The target was a type II toxin-antitoxin system YafQ family toxin from Pseudomonas aeruginosa.

Target sequence: MNREAVLHEQFKRELHNEKQAGRDLTKLKQAMQILSQGGVLPFEYCDGPLVSGQGSHTCVVGIGLHLIYKVDVEMGWVVFARLGSSSIFE

Starting nanobody (VHH), numbered sequentially along the chain rather than by an antibody scheme: QVQLVESGGGLVQPRGSLRLSCAASGFTISDNVISWYRQAPGKEREMVSTILIILDLTNYSDSVKGRFTISRDNAKNTVYLHMNSLKPEDTAVYYCNASDPSKFPWGQGTQVTVSS

The two are predicted to dock like this:
């Protein structure tokens, strides 16, 4: 079942920055596609709960590149919150 | 003022084709997720198709997969819905909006009528 993709404002800025930097975003696009189609990420994304994130997940979408997202089951959304190096966890 | 304006609807025969336009003003579509919705009389508005523009990431509802294609023209700040193989059950008012928690104001929509 499809989920509506919702982008947090900080994610939009971070995505723009990564694209301007020439980052390979292929794995990110694949992850976002899977999540937007209602799926779960394959094992290689290292998907797991974000501590103190209240249902948020973190996964690896490239070399040194992390994605934070949350599925809102009630609204039928997947919210993309953060994208970047491990510094987004600080 | 942020605005999304739908156009391109009309009366069309079954198995026909139509292209809808969603012209944005007051913001740039390139950093956004833009979605098409439709509402038939007596039914709730439903999502039809969505595009995350910066990545060209598209999704479709099961009812339109393989028949509809979403696309954009960043220079015109416009998103399109290309509808093929139209059926009477596609008859509805079509709307576009940005996919975010606070949603932009809904436009008037554009009527698509597929003759039976």

Every structure and outcome here reflects a computational prediction of the interface, not a laboratory measurement.

S99E, in the binder's CDR3, was predicted to bind more weakly than the starting design. The serine had rested against target E4 and hydrogen-bonded to it, whereas the glutamate only grazed target A5, V6 and L7. Binder K103 also switched its salt bridge from target E4 to E9. Repulsion between the new carboxylate and E4 probably unsettled the loop.

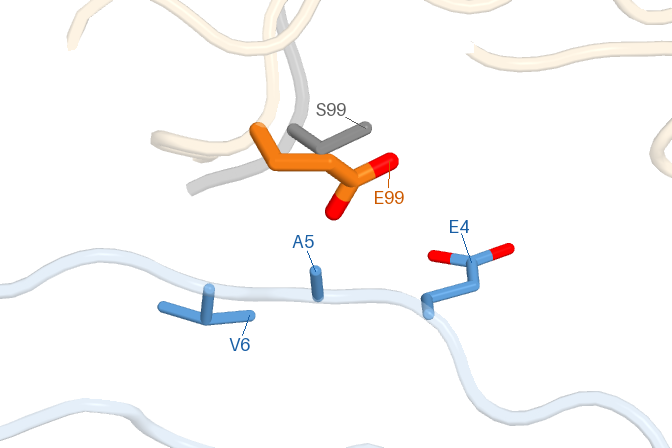
S99E beside target E4, A5 and V6, with the old side chain in gray, the new one in orange and target residues in blue. Only one of the repeated predictions is pictured each time, with dashes for its possible hydrogen bonds; the discussion ignores those that don't recur across predictions.

The CDR3 mutant F104L also scored below the start. Neither side chain kept a lasting contact with the target, but binder M47 lost its packing against target E4, as did binder P101 against target V6. The phenylalanine may have helped indirectly, by supporting the loop's shape.

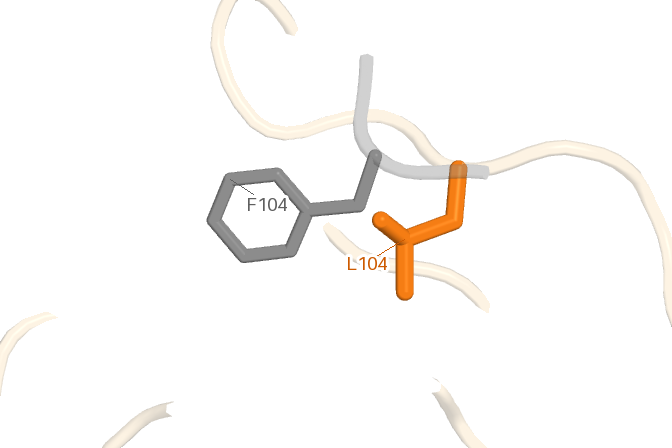
F104L, with no target residue near enough to be drawn.

With L52R in CDR2, predicted binding was far weaker than for the start. The leucine had lain against target M32, and the mutant could not be placed on the target reliably. A long, charged side chain was probably a poor match for this nonpolar spot.

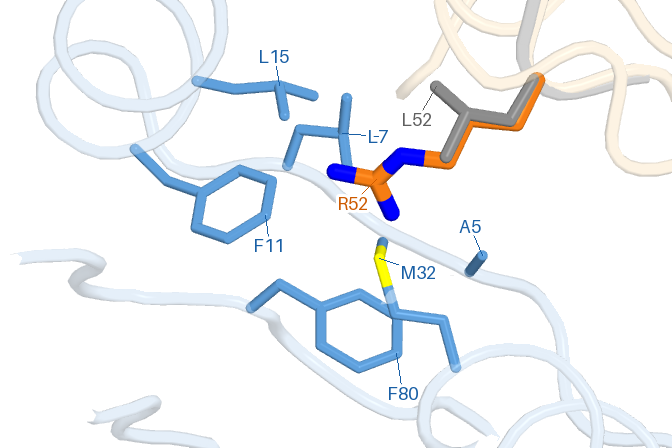
L52R laid onto the earlier design's pose, among target residues including A5, L7 and M32.

K103H in CDR3 had a negative predicted effect, so the start remained the running best. The lysine had formed a salt bridge with target E4, while the histidine found no consistent partner. Being shorter and mostly uncharged, histidine was presumably unable to stand in for that ion pair.

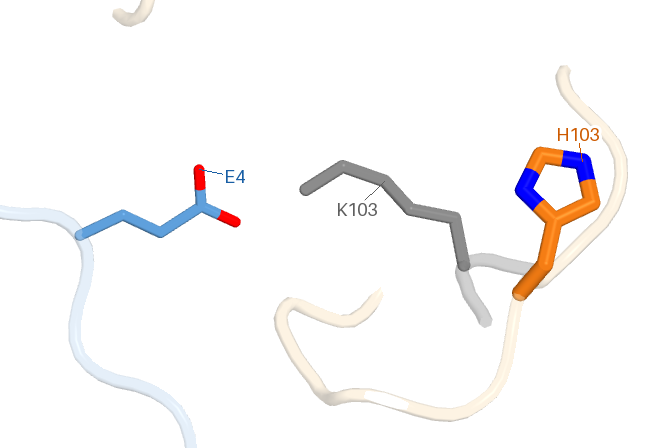
K103H and target E4.

P101E, also in CDR3, was predicted to bind more tightly and became the running best. The proline had touched target V6 and W77; the glutamate lay against target H8 and hydrogen-bonded to it. Binder D31 gained a hydrogen bond to target H16, and binder D100 a salt bridge with target K12. These polar gains apparently outweighed two costs: D100 came near the like-charged target E9, and binder I54 lost its backbone hydrogen bond to target K19.

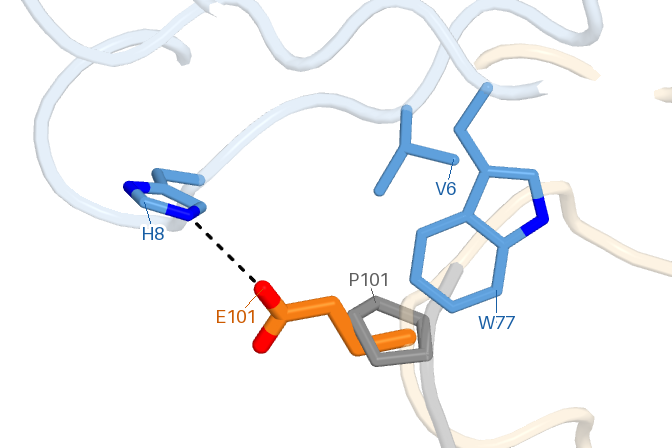
P101E with target V6, H8 and W77.

Adding L55Y in CDR2 gave a mutant that scored far below the running best. The leucine had nestled among target L15, L25 and K29, with a backbone hydrogen bond to K29. No dependable binding arrangement emerged for the tyrosine mutant, suggesting that this hollow could not accept a larger, rigid ring with a polar tip.

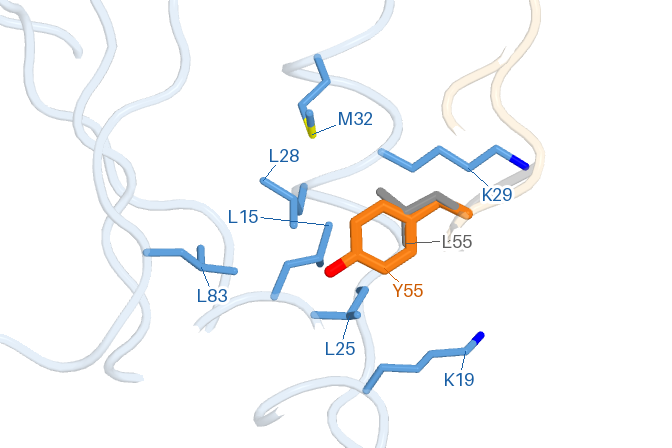
L55Y laid onto the earlier design's pose, among target residues including L15, L25, K29 and M32.

For K103F, predicted binding was weaker than with P101E alone. The ring settled against target W77, but the lysine's salt bridge to target E4 was gone, and binder L55 lost contact with target L15. The aromatic contact seemingly did not repay those losses.

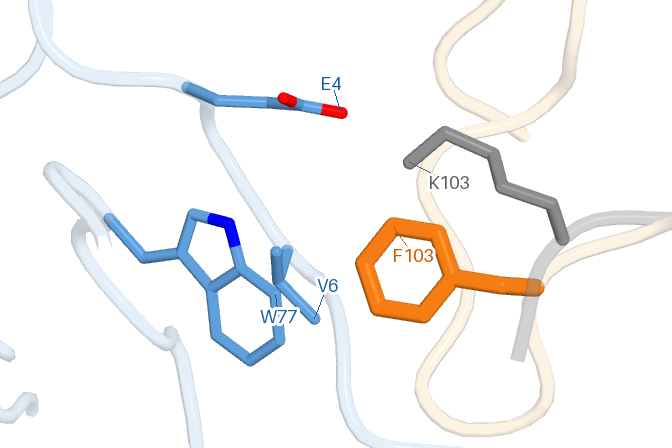
K103F with target E4, V6 and W77.

L52I scored above the running best and was carried forward with P101E. Packing at this CDR2 position shifted from target M32 to A5, on a strand, while binder L55 picked up M32. Backbone hydrogen bonds formed from binder D31 to target K12 and from binder I54 to target K19. In exchange, binder N32 and Y37 lost hydrogen bonds to target K12 and E4, respectively, and I54 stopped packing against K19. Isoleucine branches closer to the backbone than leucine, which may have let CDR1 and CDR2 seat more favorably.

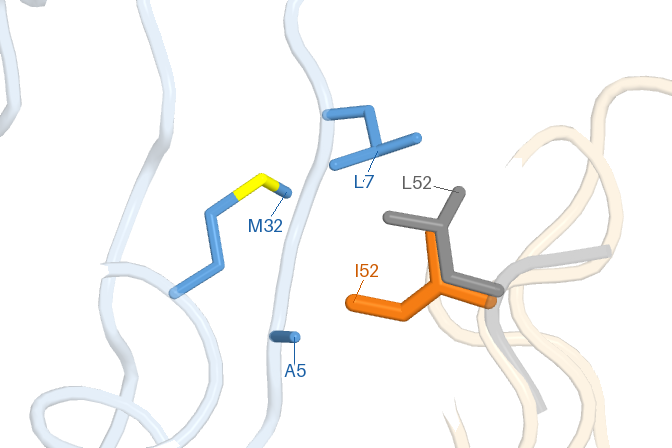
L52I with target A5, L7 and M32.

The predicted effect of K103G was positive, making L52I/P101E/K103G the running best. By this stage the lysine leaned on target W77 and no longer paired with target E4, so unlike the earlier edits here, this one sacrificed no salt bridge. Glycine made no lasting contact itself, but hydrogen bonds appeared from binder N59 to target Q33 and from binder S99 to the backbone of target A5. Binder D100 also ceased to sit near target E9. A more flexible CDR3 may have allowed these adjustments.

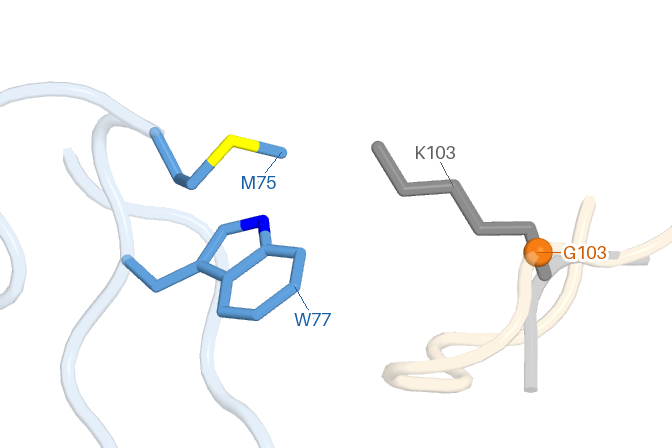
K103G with target M75 and W77.

S99K was predicted to bind more weakly than this triple mutant. The serine had fitted against target E4 and V6, hydrogen-bonding to E4 and the A5 backbone. Lysine kept the V6 contact but traded those bonds for a salt bridge with E4, and binder E101 came away from target W77. Since long side chains of either charge did worse here, serine's small size and hydroxyl probably mattered more than charge pairing.

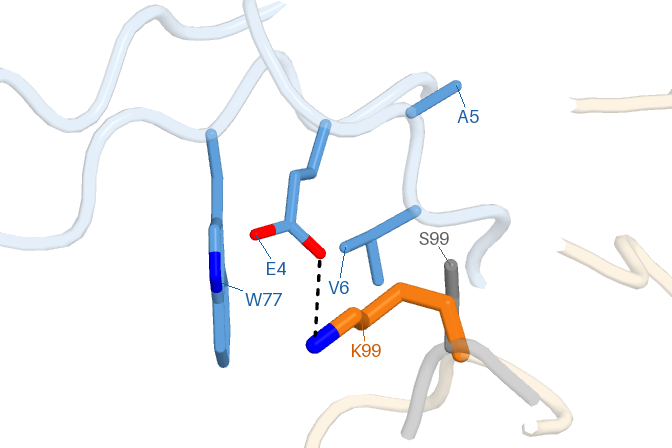
S99K with target E4, A5, V6 and W77.

I52L, which restored the original leucine, scored far below the running best. The isoleucine by now spanned target A5 and M32, whereas leucine reached only M32. Binder D31 lost its backbone hydrogen bond to target K12 and its packing against H16, and binder L55 shifted from target L15 to L25. Regained contacts at binder N32 and I54 did not compensate. This reinforced the inference that position 52 depended on shape as well as hydrophobicity.

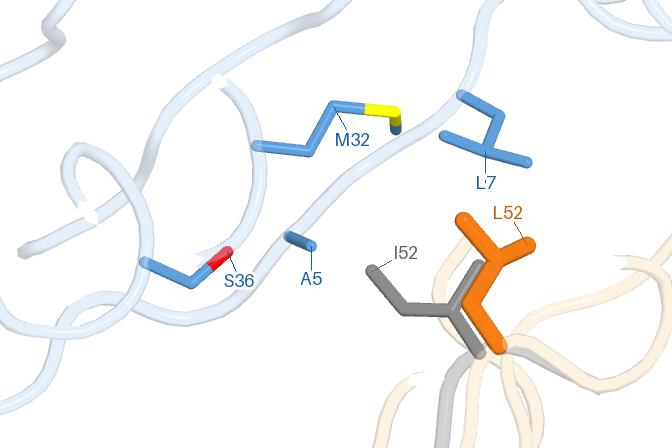
I52L with target A5, L7, M32 and S36.

Predicted binding was much weaker with L57Q in CDR2. The leucine had covered M32 and Q33 on a target helix; the glutamine instead lay against target K29 and hydrogen-bonded to its backbone. That polar bond was apparently a poor substitute for nonpolar contact with the methionine.

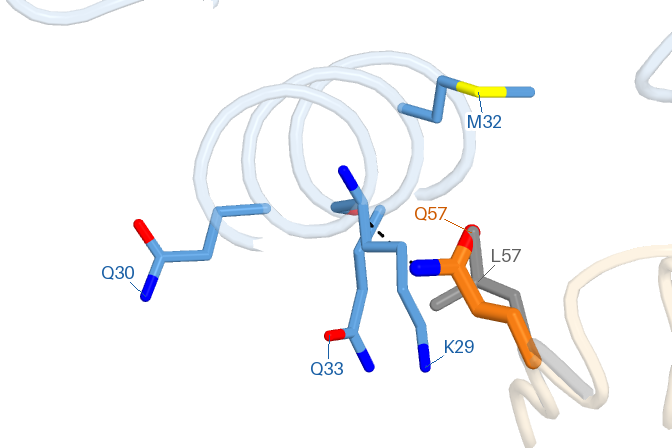
L57Q with target K29, Q30, M32 and Q33.

In CDR1, D31G had a negative predicted effect. The aspartate had packed against target H16 and hydrogen-bonded to it, while its backbone bonded to target K12. Glycine merely brushed K12. Losing the hold on this helix probably cost more than was gained from new contacts at binder N32, I54 and N59.

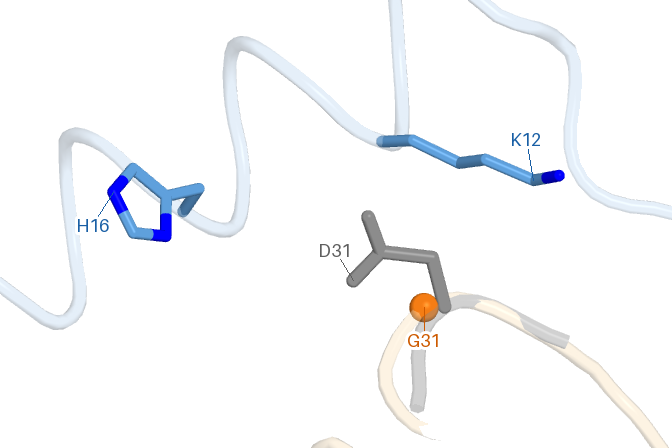
D31G with target K12 and H16.

V33L, also in CDR1, scored below the running best. Valine had touched only target L7, and leucine extended to A5 as well. However, binder I52 moved from A5 to L7, and binder D31 and I54 lost their backbone hydrogen bonds to target K12 and K19. The larger residue seemed to compete with its own neighbor for space.

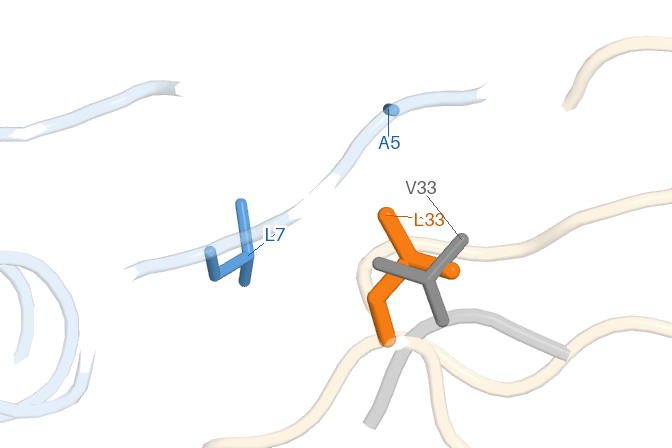
V33L with target A5 and L7.

The V33T mutant was predicted to bind more weakly than the running best. Threonine, about the size of valine, hydrogen-bonded to the backbone of target A5 but gave up the packing against L7. Binder I52 picked up L7, while binder D31 stopped packing against target H16. The position appeared to suit a methyl group better than a hydroxyl.

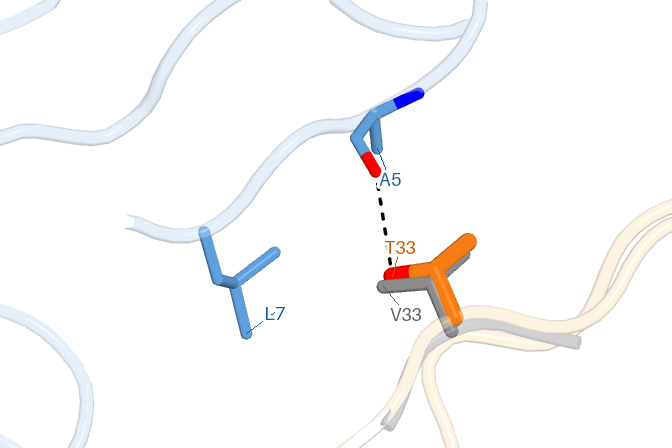
V33T with target A5 and L7.

With D31Y, predicted binding was far weaker than for the running best. Tyrosine retained the aspartate's backbone hydrogen bond to target K12, along with the hydrogen bond and packing at target H16, and binder I54 added packing against target K19. The contacts did not explain the large drop.

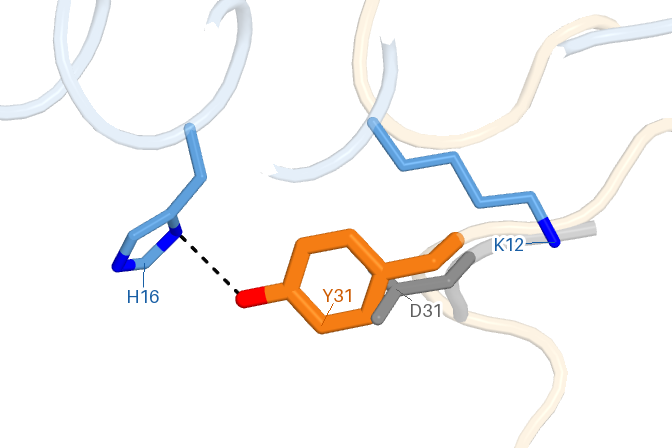
D31Y with target K12 and H16.

V33M scored below the running best. Like leucine, methionine added target A5 to the existing L7 contact, while binder I52 shifted from A5 to L7 and the backbone hydrogen bonds of binder D31 and I54 disappeared. The repeated pattern suggested that extra length here crowded the neighboring contacts, even with a flexible side chain.

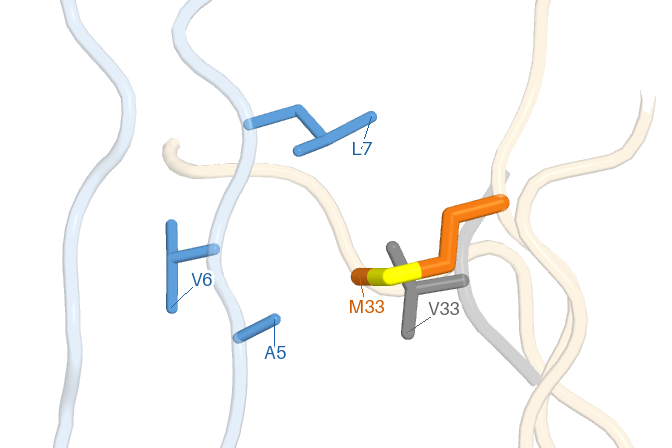
V33M with target A5, V6 and L7.

The best design overall was L52I/P101E/K103G, which had a confidently modelled interface and was predicted to bind far more tightly than the start.

Final sequence: QVQLVESGGGLVQPRGSLRLSCAASGFTISDNVISWYRQAPGKEREMVSTIIIILDLTNYSDSVKGRFTISRDNAKNTVYLHMNSLKPEDTAVYYCNASDESGFPWGQGTQVTVSS

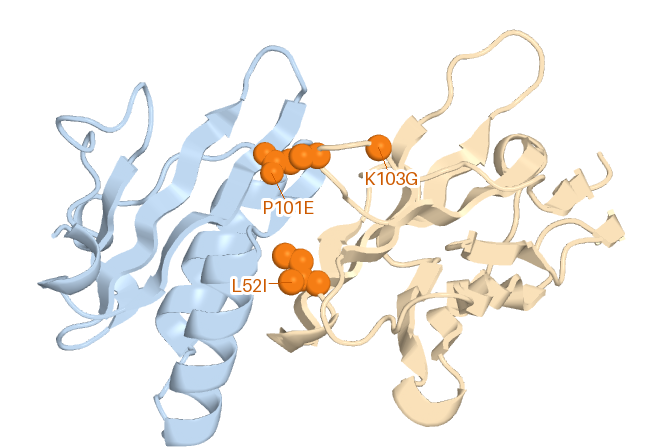
The whole final complex, with the target in pale blue, the binder in pale orange and the side chains that differ from the start as orange spheres.

Against this target, the predictions favored an aliphatic patch in CDR2: binder I52 spanning target A5 and M32, binder L55 among target L15, K29 and M32, and binder L57 over target M32 and Q33. Around that patch, binder I54 met target K12, L15 and K19, and binder T58 and N59 hydrogen-bonded to target Q33, although these positions were never varied. In CDR1, the preference was for aspartate at 31, facing target K12 and H16, and for compact, nonpolar valine at 33, against target L7. In CDR3, it was for a small hydrogen-bonding serine at 99 beside target E4 and A5, glutamate at 101 to reach target H8, and phenylalanine over leucine at 104. Glycine was favored at 103 in a design where the lysine's salt bridge had already gone.

The predictions argued most strongly against arginine or a return to leucine at binder position 52, tyrosine at 31 or 55, and glutamine at 57. They also disfavored glycine at 31, longer or polar residues at 33, long charged residues at 99, and rings in place of a salt-bridging lysine at 103. Several mutants gained a contact and still scored lower, so the predictions favored side chains that fitted alongside their neighbors over those that simply reached more of the target.